Interviewer: What is the target, and where does the binder sit?

Designer: It is a methyltransferase FkbM domain-containing protein from Bacteroidota. The site spans helices, strands and loops, mixing hydrophobic patches with charged residues. Every structure here, and the direction of every change in binding, is a computed prediction without experimental confirmation.

Interviewer: The target sequence is: MEKKLRALLLQSLGTEKYLSLVSRVYIGMIRRGMMKGKYPELFYLQELIKPGFVCIDVGANVGYYSTMLSKLCGTNGHVHAVEPVQLFQSVFNRNMKAFNCKNVTLHPVALGSDAASITMGTPIIDGVFRHGLTHVVEAGEDTTGMHTYSVNMCRPDDLFATLTRVDFMKCDVEGYEVFLMPHFTNLIARFKPLIQIEISSVSNRDNIMQLFEPFGYQPYKLEAKKLIKMTAAEAINYQNGDFYFMVG

The starting minibinder, 68 residues with two helices, is: MSAGELGFFLIELGPRYVKHKSKKFNSALRKRAAKTPEQKEATKEYTEKELKENAEFFEYFNKVMESL

This is the structural model for those sequences.
């Protein structure tokens, strides 16, 4: 009884501290120019991001991209990070403080088609958080034995209404991109940012390319420290990294 | 598992944990966002693959954390 309660508490506290320690070490190494082989796309930002840029980091996680973007865009630039997962928000904020990133705004929300409050639930079974069973709680669902919390969903047009420039956008939302990017089309049409985006399936890659095509975007891959334009056939089969979309 | 191997895996587990937890959260958002039967069917297949991969990862992660 006491051992199970202690294990649950240690697991919860240990995970946040563990992630904070590891992410701080990795970011520190990255700032010293180490780990280029593991993070070539992160280091390639040095070729893309200029002082004064306004950047959006969708799916900011624990802050690997936001810390790099913060440094590169400088004191006259800004980073708008979006991250809905509370654990990641906590670690993100610790990393911003540790690396003195003063030009970063963390938006602790999900992005989507509507403004809503979403309830997330994680079942607790035999005193253990079942993180693999985390889901959106349905209306009328019995939440007995769950840890629940609320996440605000915002529309991109509302969240970013006051911006007067967006030069770069990173998007890594693990297969949610195809549902999310249609709600960025007003921002994209207005600012035409360079877009770095992870796209994980043939169907989703085709849909995203079709969505961006009317705005003049072309798909590129990063290869040997250069952006290489892809044909449509090459792009739908590309699985070795993020896509880079830019006008021209 | 040797102490060196455990240290290496602990360093590599952080980014993987972030990836898998993000995948789980976003699979829930995809399920919510899918409106048409076609979207629901496509989302179902993707979600089932992710559920298998996430279950395998979280079991592995729990084993490593318990060995600490």
């Amino acid at each position: 009884m006491e051992k199970k309660l202690r294990a649950l508490l240690l697991q919860s506290l240990g995970t946040e501290k563990y992630l904070s320690l590891v992410s701080r070490v990795y970011i520190g190494m990255i700032r010293r120019g180490m780990m280029k082989g593991k993070y070539p796309e992160l280091f390639y930002l040095q070729e893309l991001i200029k002082p004064g840029f306004v950047c959006i980091d969708v799916g900011a996680n624990v802050g690997y991209y936001s810390t790099m973007l913060s440094k590169l865009c400088g004191t006259n630039g800004h980073v708008h990070a979006v991250e809905p997962v509370q654990l990641f928000q906590s670690v993100f904020n610790r990393n911003m403080k540790a690396f003195n990133c003063k030009n970063v705004t963390l938006h602790p929300v999900a992005l989507g088609s509507d403004a809503a409050s979403i309830t997330m639930g994680t079942p607790i079974i035999d005193g253990v958080f079942r993180h693999g069973l985390t889901h959106v709680v349905e209306a009328g669902e019995d939440t007995t034995g769950m840890h629940t919390y609320s996440v605000n969903m915002c529309r991109p047009d509302d969240l970013f209404a006051t911006l007067t420039r967006v030069d770069f956008m990173k998007c890594d939302v693990e297969g949610y991109e195809v549902f999310l990017m249609p709600h960025f089309t007003n921002l994209i049409a207005r600012f035409k940012p360079l877009i770095q985006i992870e796209i994980s399936s043939v169907s989703n890659r085709d849909n995203i390319m079709q969505l961006f095509e009317p705005f003049g975007y072309q798909p590129y891959k990063l290869e040997a420290k250069k952006l290489i334009k892809m044909t449509a056939a090459e792009a739908i089969n590309y699985q070795n990294g993020d896509f880079y979309f830019m006008v021209g | 598992m040797s102490a060196g191997e455990l240290g290496f895996f602990l360093i590599e587990l952080g980014p993987r944990y972030v990836k898998h937890k993000s995948k789980k959260f976003n699979s829930a958002l995809r399920k919510r966002a899918a409106k048409t039967p076609e979207q629901k069917e496509a989302t179902k297949e993707y979600t089932e693959k992710e559920l298998k991969e996430n279950a395998e990862f979280f079991e592995y992660f729990n084993k490593v954390m318990e060995s600490l």

Each step edits the best binder so far, the baseline. How does p.Lys21Ile + p.Tyr46Asn fare?

Designer: It ranks about the same, so the baseline stays. On the binder's first helix, Ile21 keeps lysine's contact with target Phe88 and trades Leu87 for His131. On the second, Asn46 loses tyrosine's hydrogen bond to target Ser200, suggesting that bond is dispensable.

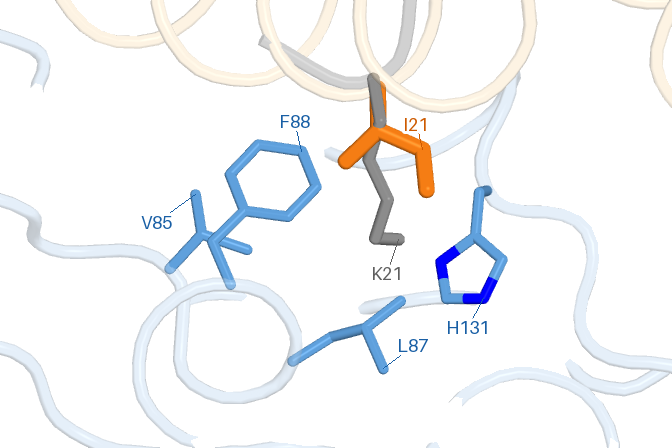
The p.Lys21Ile edit, with the old side chain gray, the new one orange, and target Leu87, Phe88 and His131 blue. Here and below, any dashes link polar atoms that lie close in one sampled model; a bond that most other predictions lack is treated as absent in the text.

Interviewer: What about p.Lys21Tyr + p.Lys23Arg?

Designer: The pair ranks higher and becomes the baseline. Binder Tyr21 lies against target Val85, Phe88 and His131, a plausible home for a ring, while binder Arg23 only grazes Glu174, which lysine rested against. Binder Ser22 also gains a hydrogen bond to target Asn61. Neither edit can take the credit alone.

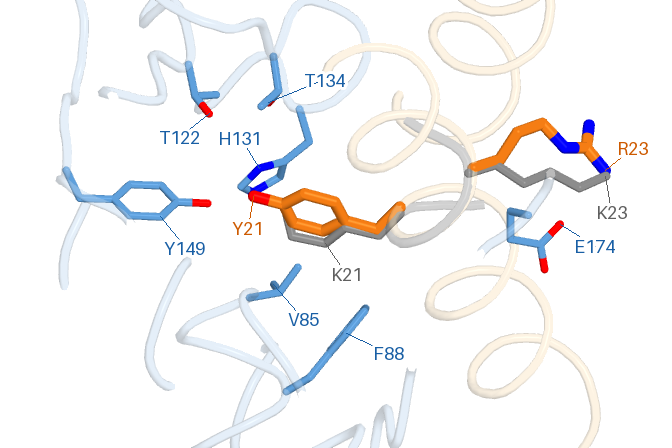
Edits p.Lys21Tyr + p.Lys23Arg with target Val85, Phe88, His131 and Glu174.

Interviewer: And p.Tyr21Arg + p.Asn26Tyr + p.Tyr46Gln?

Designer: This ranks better, and all three carry forward. Binder Arg21 keeps target Phe88 and His131 and adds a hydrogen bond to the latter. Binder Tyr26 gives up asparagine's bond to the target Val173 backbone but spreads onto Pro84 and Glu174. Binder Gln46 merely brushes the target. The broader packing may help, though this step cannot separate the edits.

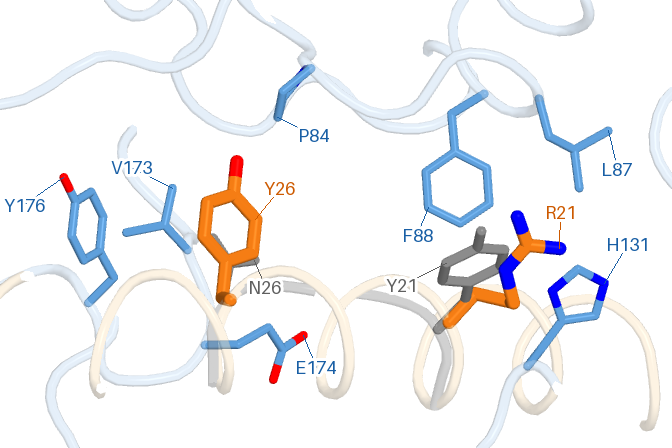
Edits p.Asn26Tyr + p.Tyr21Arg with target Pro84, Phe88, His131 and Tyr176.

Interviewer: How does p.Lys24Thr + p.Arg30Asn + p.Ala34His compare?

Designer: It ranks far lower and is dropped. In the baseline, binder Lys24 and Arg30 hydrogen-bond to the target backbone at Gly132 and Glu174, respectively, and binder Ala34, in the loop, touches target Phe179. Shorter side chains may not reach those backbones, but the variant has no reliable placement to check.

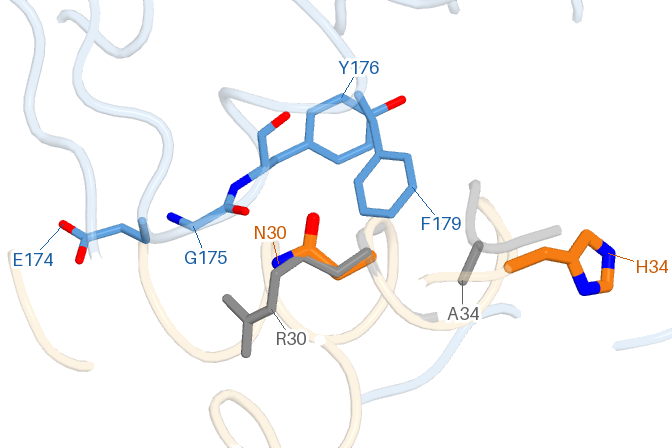
Edits p.Arg30Asn + p.Ala34His with target Glu174, Tyr176 and Phe179.

Interviewer: What comes of p.Gly14Ala + p.Tyr26Asn + p.Gln39Glu?

Designer: The set is predicted to be harmless but is not kept. Binder Ala14 adds packing against target Tyr18 and Val22, binder Asn26 retains only target Val173, and binder Glu39 touches target Phe179 as glutamine did. Gains and losses may cancel, or each may matter little.

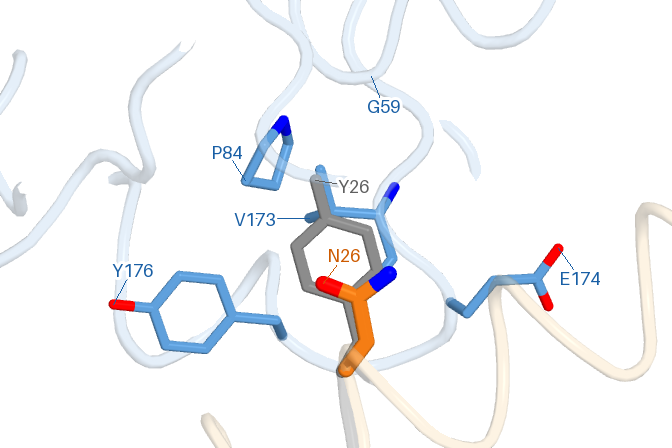
Edit p.Tyr26Asn with target Pro84, Val173, Glu174 and Tyr176.

Interviewer: And p.Lys19Tyr + p.Phe25Trp + p.Arg32Glu?

Designer: That ranks far worse, and the binder cannot be placed with confidence. The edits remove the positive charges that paired binder Lys19 with target Glu174 and binder Arg32 with target Asp114. Tryptophan may also be too bulky for the target pocket of Pro84, Val85, Met120 and Val151, which holds binder Phe25.

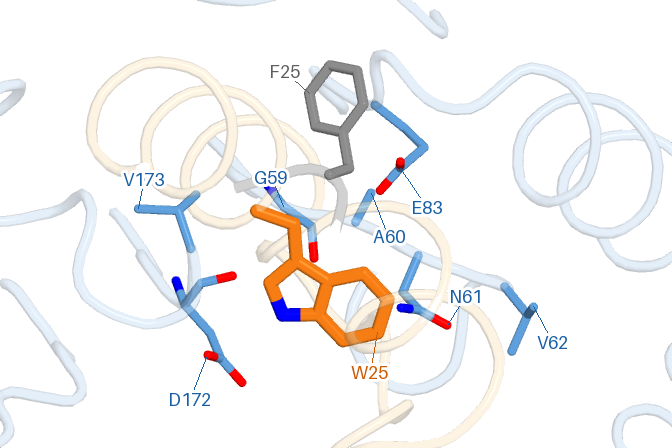
Edit p.Phe25Trp, laid onto the baseline's pose, with target Gly59, Asn61 and Val173.

Interviewer: Where does p.Tyr26Phe + p.Arg32Tyr + p.Gln39Phe land?

Designer: It ranks far lower, with no dependable bound arrangement. The binder loses a hydroxyl at 26, loses the charge at 32 that paired with target Asp114, and gains bulk at 39, formerly against target Phe179. The missing salt bridge is one possible cause.

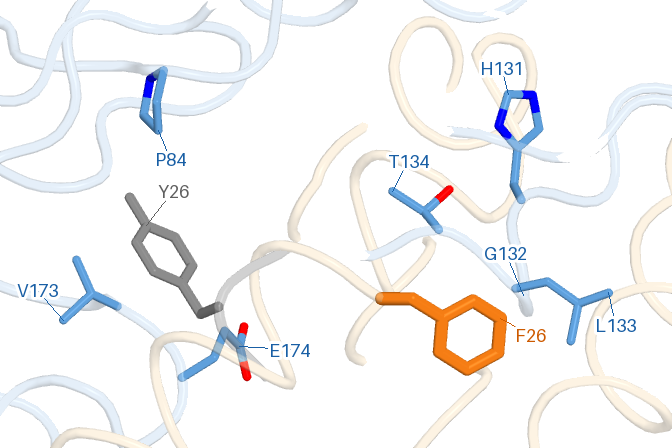
Edit p.Tyr26Phe, overlaid on the baseline's pose, with target Pro84, Thr134 and Val173.

Interviewer: What happens with p.Arg21Lys + p.Tyr26Asn?

Designer: It ranks level with the baseline, which stays. Binder Lys21 keeps target Phe88 but loses His131, and binder Asn26 exchanges some packing for its original bond to the target Val173 backbone. This variant differs from the start only by binder Arg23 and Gln46, so those may matter more than their sparse contacts suggest.

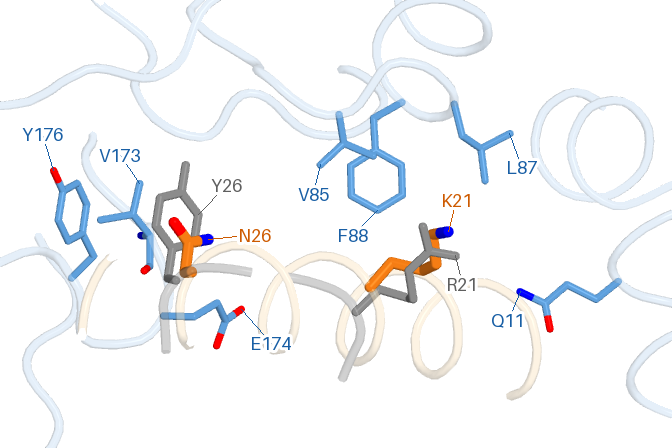
Edits p.Tyr26Asn + p.Arg21Lys with target Phe88, Val173 and Tyr176.

Interviewer: How about p.Phe8Met + p.Glu12Lys + p.Pro15Ile?

Designer: Together they are predicted to be helpful, and they enter the baseline. Binder Met8 reaches target Met29 and Met35, where phenylalanine had no lasting contact. Binder Ile15 keeps target Tyr26 and adds Tyr64, and replacing proline may steady the first helix. Binder Lys12 turns a salt bridge with target Lys38 into a meeting of like charges, so the gain may come despite that edit.

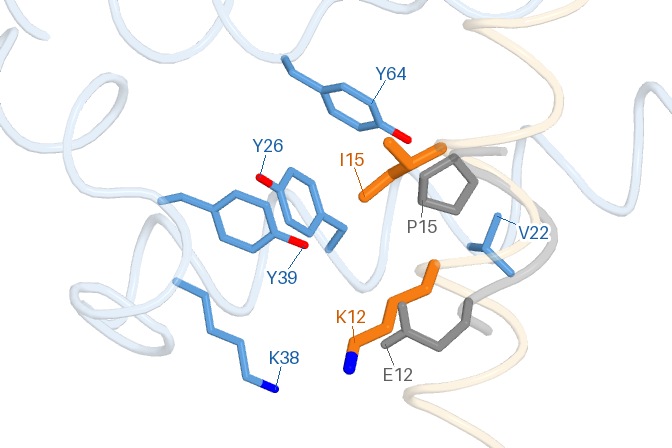
Edits p.Pro15Ile + p.Glu12Lys with target Tyr26, Lys38 and Tyr64.

Interviewer: And p.Phe25Trp + p.Arg30Lys?

Designer: The pair ranks far worse, leaving the binder's position uncertain. Tryptophan again may overfill the pocket around binder Phe25. Lysine preserves the charge of binder Arg30 but lacks its flat guanidinium group, which may matter beside target Glu174, Tyr176 and Phe179. Either edit could be responsible.

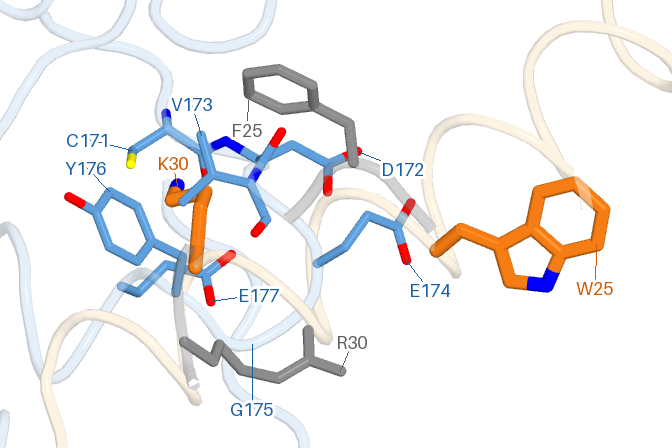
Edits p.Phe25Trp + p.Arg30Lys, laid onto the baseline's pose, with target Val173, Glu174 and Tyr176.

Interviewer: What does p.Ile15Pro + p.Arg21Glu + p.Tyr26Asn do?

Designer: It ranks lower. Binder Pro15 loses target Tyr64, binder Glu21 exchanges target His131 for a salt bridge with Arg6, and binder Asn26 loses target Pro84 and Tyr176. Since asparagine is tolerated in earlier steps, proline or glutamate seems the likelier cause.

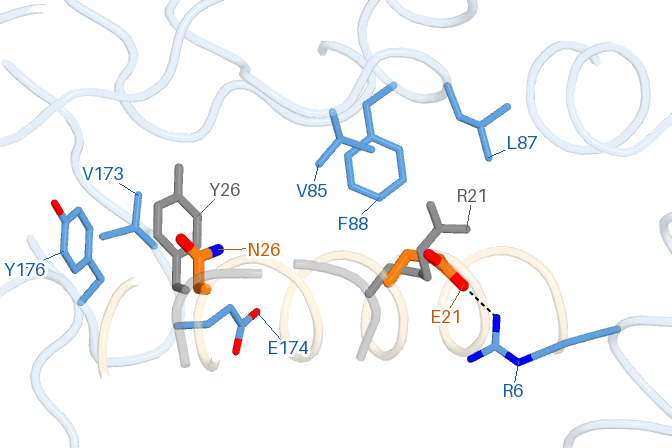
Edits p.Tyr26Asn + p.Arg21Glu with target Arg6, Phe88, Val173 and Glu174.

Interviewer: How does p.Lys24Tyr + p.Phe25Tyr + p.Phe58Tyr fare?

Designer: It is predicted to be harmful. Binder Tyr24 lacks lysine's bond to the target Gly132 backbone, and binder Tyr25 loses target Val151, perhaps because a hydroxyl suits that greasy pocket poorly. On the binder's second helix, Tyr58 only skims target His131, where phenylalanine packed against both His131 and Gly132.

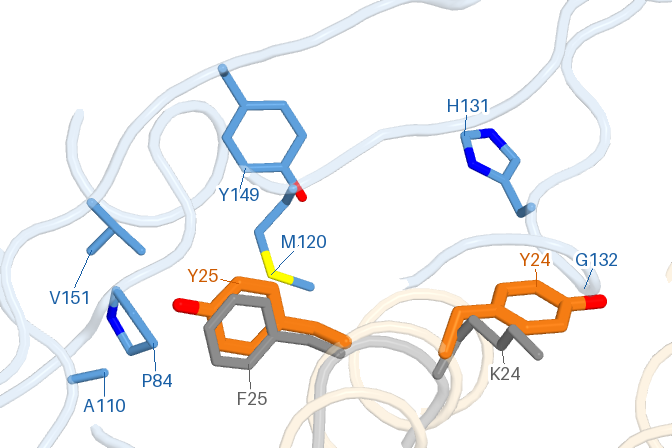
Edits p.Phe25Tyr + p.Lys24Tyr with target Met120, His131, Gly132 and Val151.

Interviewer: And p.Arg30Thr + p.Arg32Tyr + p.Asn62Tyr?

Designer: This ranks far lower and yields no trustworthy pose. Binder Asn62 hardly met target Val128, so the likelier cost is losing both arginines, with their links to the target's Glu174 backbone and Asp114 side chain.

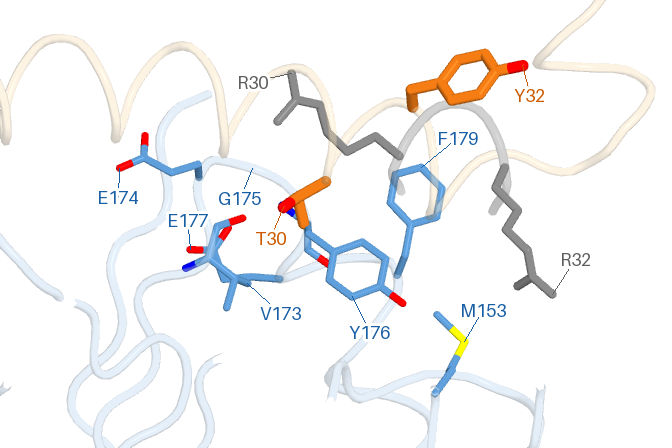
Edits p.Arg30Thr + p.Arg32Tyr, overlaid on the baseline's pose, with target Met153, Tyr176 and Phe179.

Interviewer: What about p.Ile15Pro + p.Arg21Lys + p.Phe25Val?

Designer: It ranks far worse. Binder Pro15 makes only glancing contact, and binder Lys21 loses target His131. Binder Val25 still meets target Pro84 and Val85 but falls short of Met120 and Val151. The first two edits also appear in variants that fare less badly, which points toward an underfilled pocket.

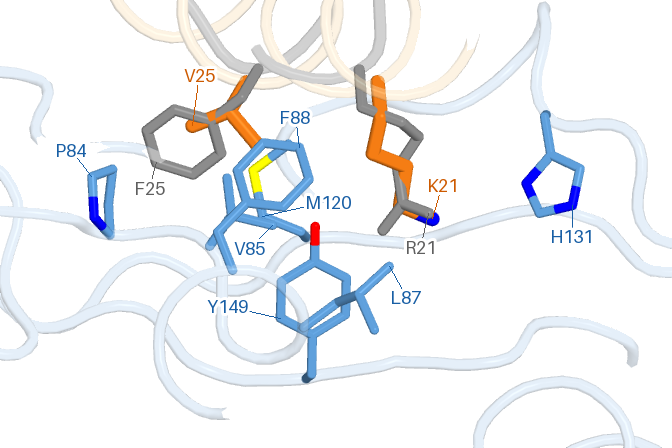
Edits p.Phe25Val + p.Arg21Lys with target Pro84, Val85, Phe88 and Met120.

Interviewer: Where does p.Phe25Ile + p.Arg30Tyr come out?

Designer: It ranks far lower. Binder Ile25 touches target Thr134 but keeps only Val85 of the pocket. Binder Tyr30 finds new partners, including target Ala110, Leu111 and Leu180, while giving up Phe179 and the Glu174 backbone bond. The new contacts apparently cannot replace the old ones.

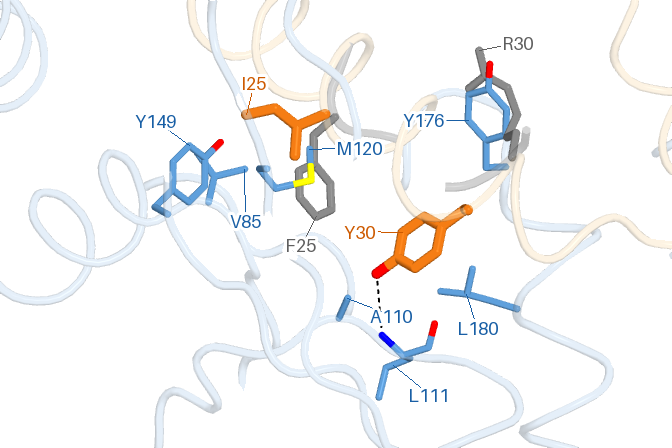
Edits p.Arg30Tyr + p.Phe25Ile with target Val85, Leu111, Tyr176 and Leu180.

Interviewer: And p.Leu10Ile + p.Arg32Glu?

Designer: The pair ranks worse. Binder Ile10 preserves leucine's contacts with target Tyr18. Binder Glu32 loses the salt bridge to target Asp114 and packing on Ile118, settling against Val136 near the like-charged Glu138. Charge reversal is the likelier cause, although binder Met8, Ile11 and Ile15 also lose some packing.

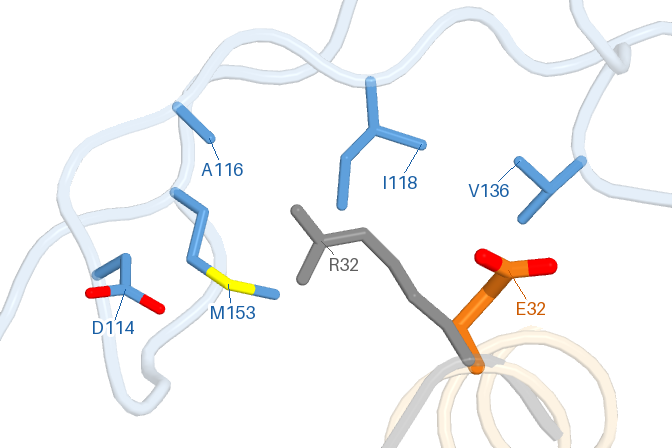
Edit p.Arg32Glu with target Asp114, Ile118 and Val136.

Interviewer: Which design is best overall?

Designer: The baseline from the ninth step, which ranks far higher than the start and has a confidently predicted interface. It carries p.Phe8Met + p.Glu12Lys + p.Pro15Ile + p.Lys21Arg + p.Lys23Arg + p.Asn26Tyr + p.Tyr46Gln.

Its sequence is: MSAGELGMFLIKLGIRYVKHRSRKFYSALRKRAAKTPEQKEATKEQTEKELKENAEFFEYFNKVMESL

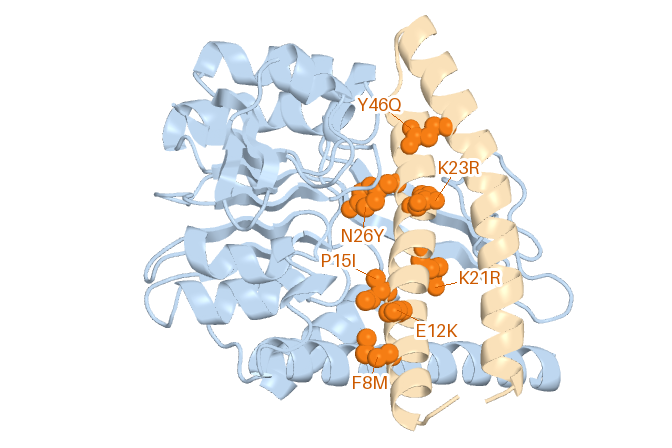
The whole final complex, with the target pale blue, the binder pale orange, and side chains that differ from the start as orange spheres.

Interviewer: So what does this target want from a binder?

Designer: The predictions favor an interface carried mainly by the binder's first helix, though combined edits make each position's role an inference. They favor binder Phe25 in the hydrophobic pocket, Arg30 against target Tyr176, Phe179 and the Glu174 backbone, and Arg32 opposite target Asp114. The best design also places binder Lys19 and Arg23 by target Glu174, and binder Lys24 at the target Gly132 backbone.

Hydrophobic side chains such as binder Met8 and Ile15 appear to suit the patch around target Tyr26, Met29 and Tyr64. Binder positions 21 and 26 are more forgiving, with arginine and tyrosine ranking about level with lysine and asparagine. The predictions argue against resizing binder Phe25 or adding a hydroxyl to it, replacing Arg30 or Arg32, and returning proline to position 15.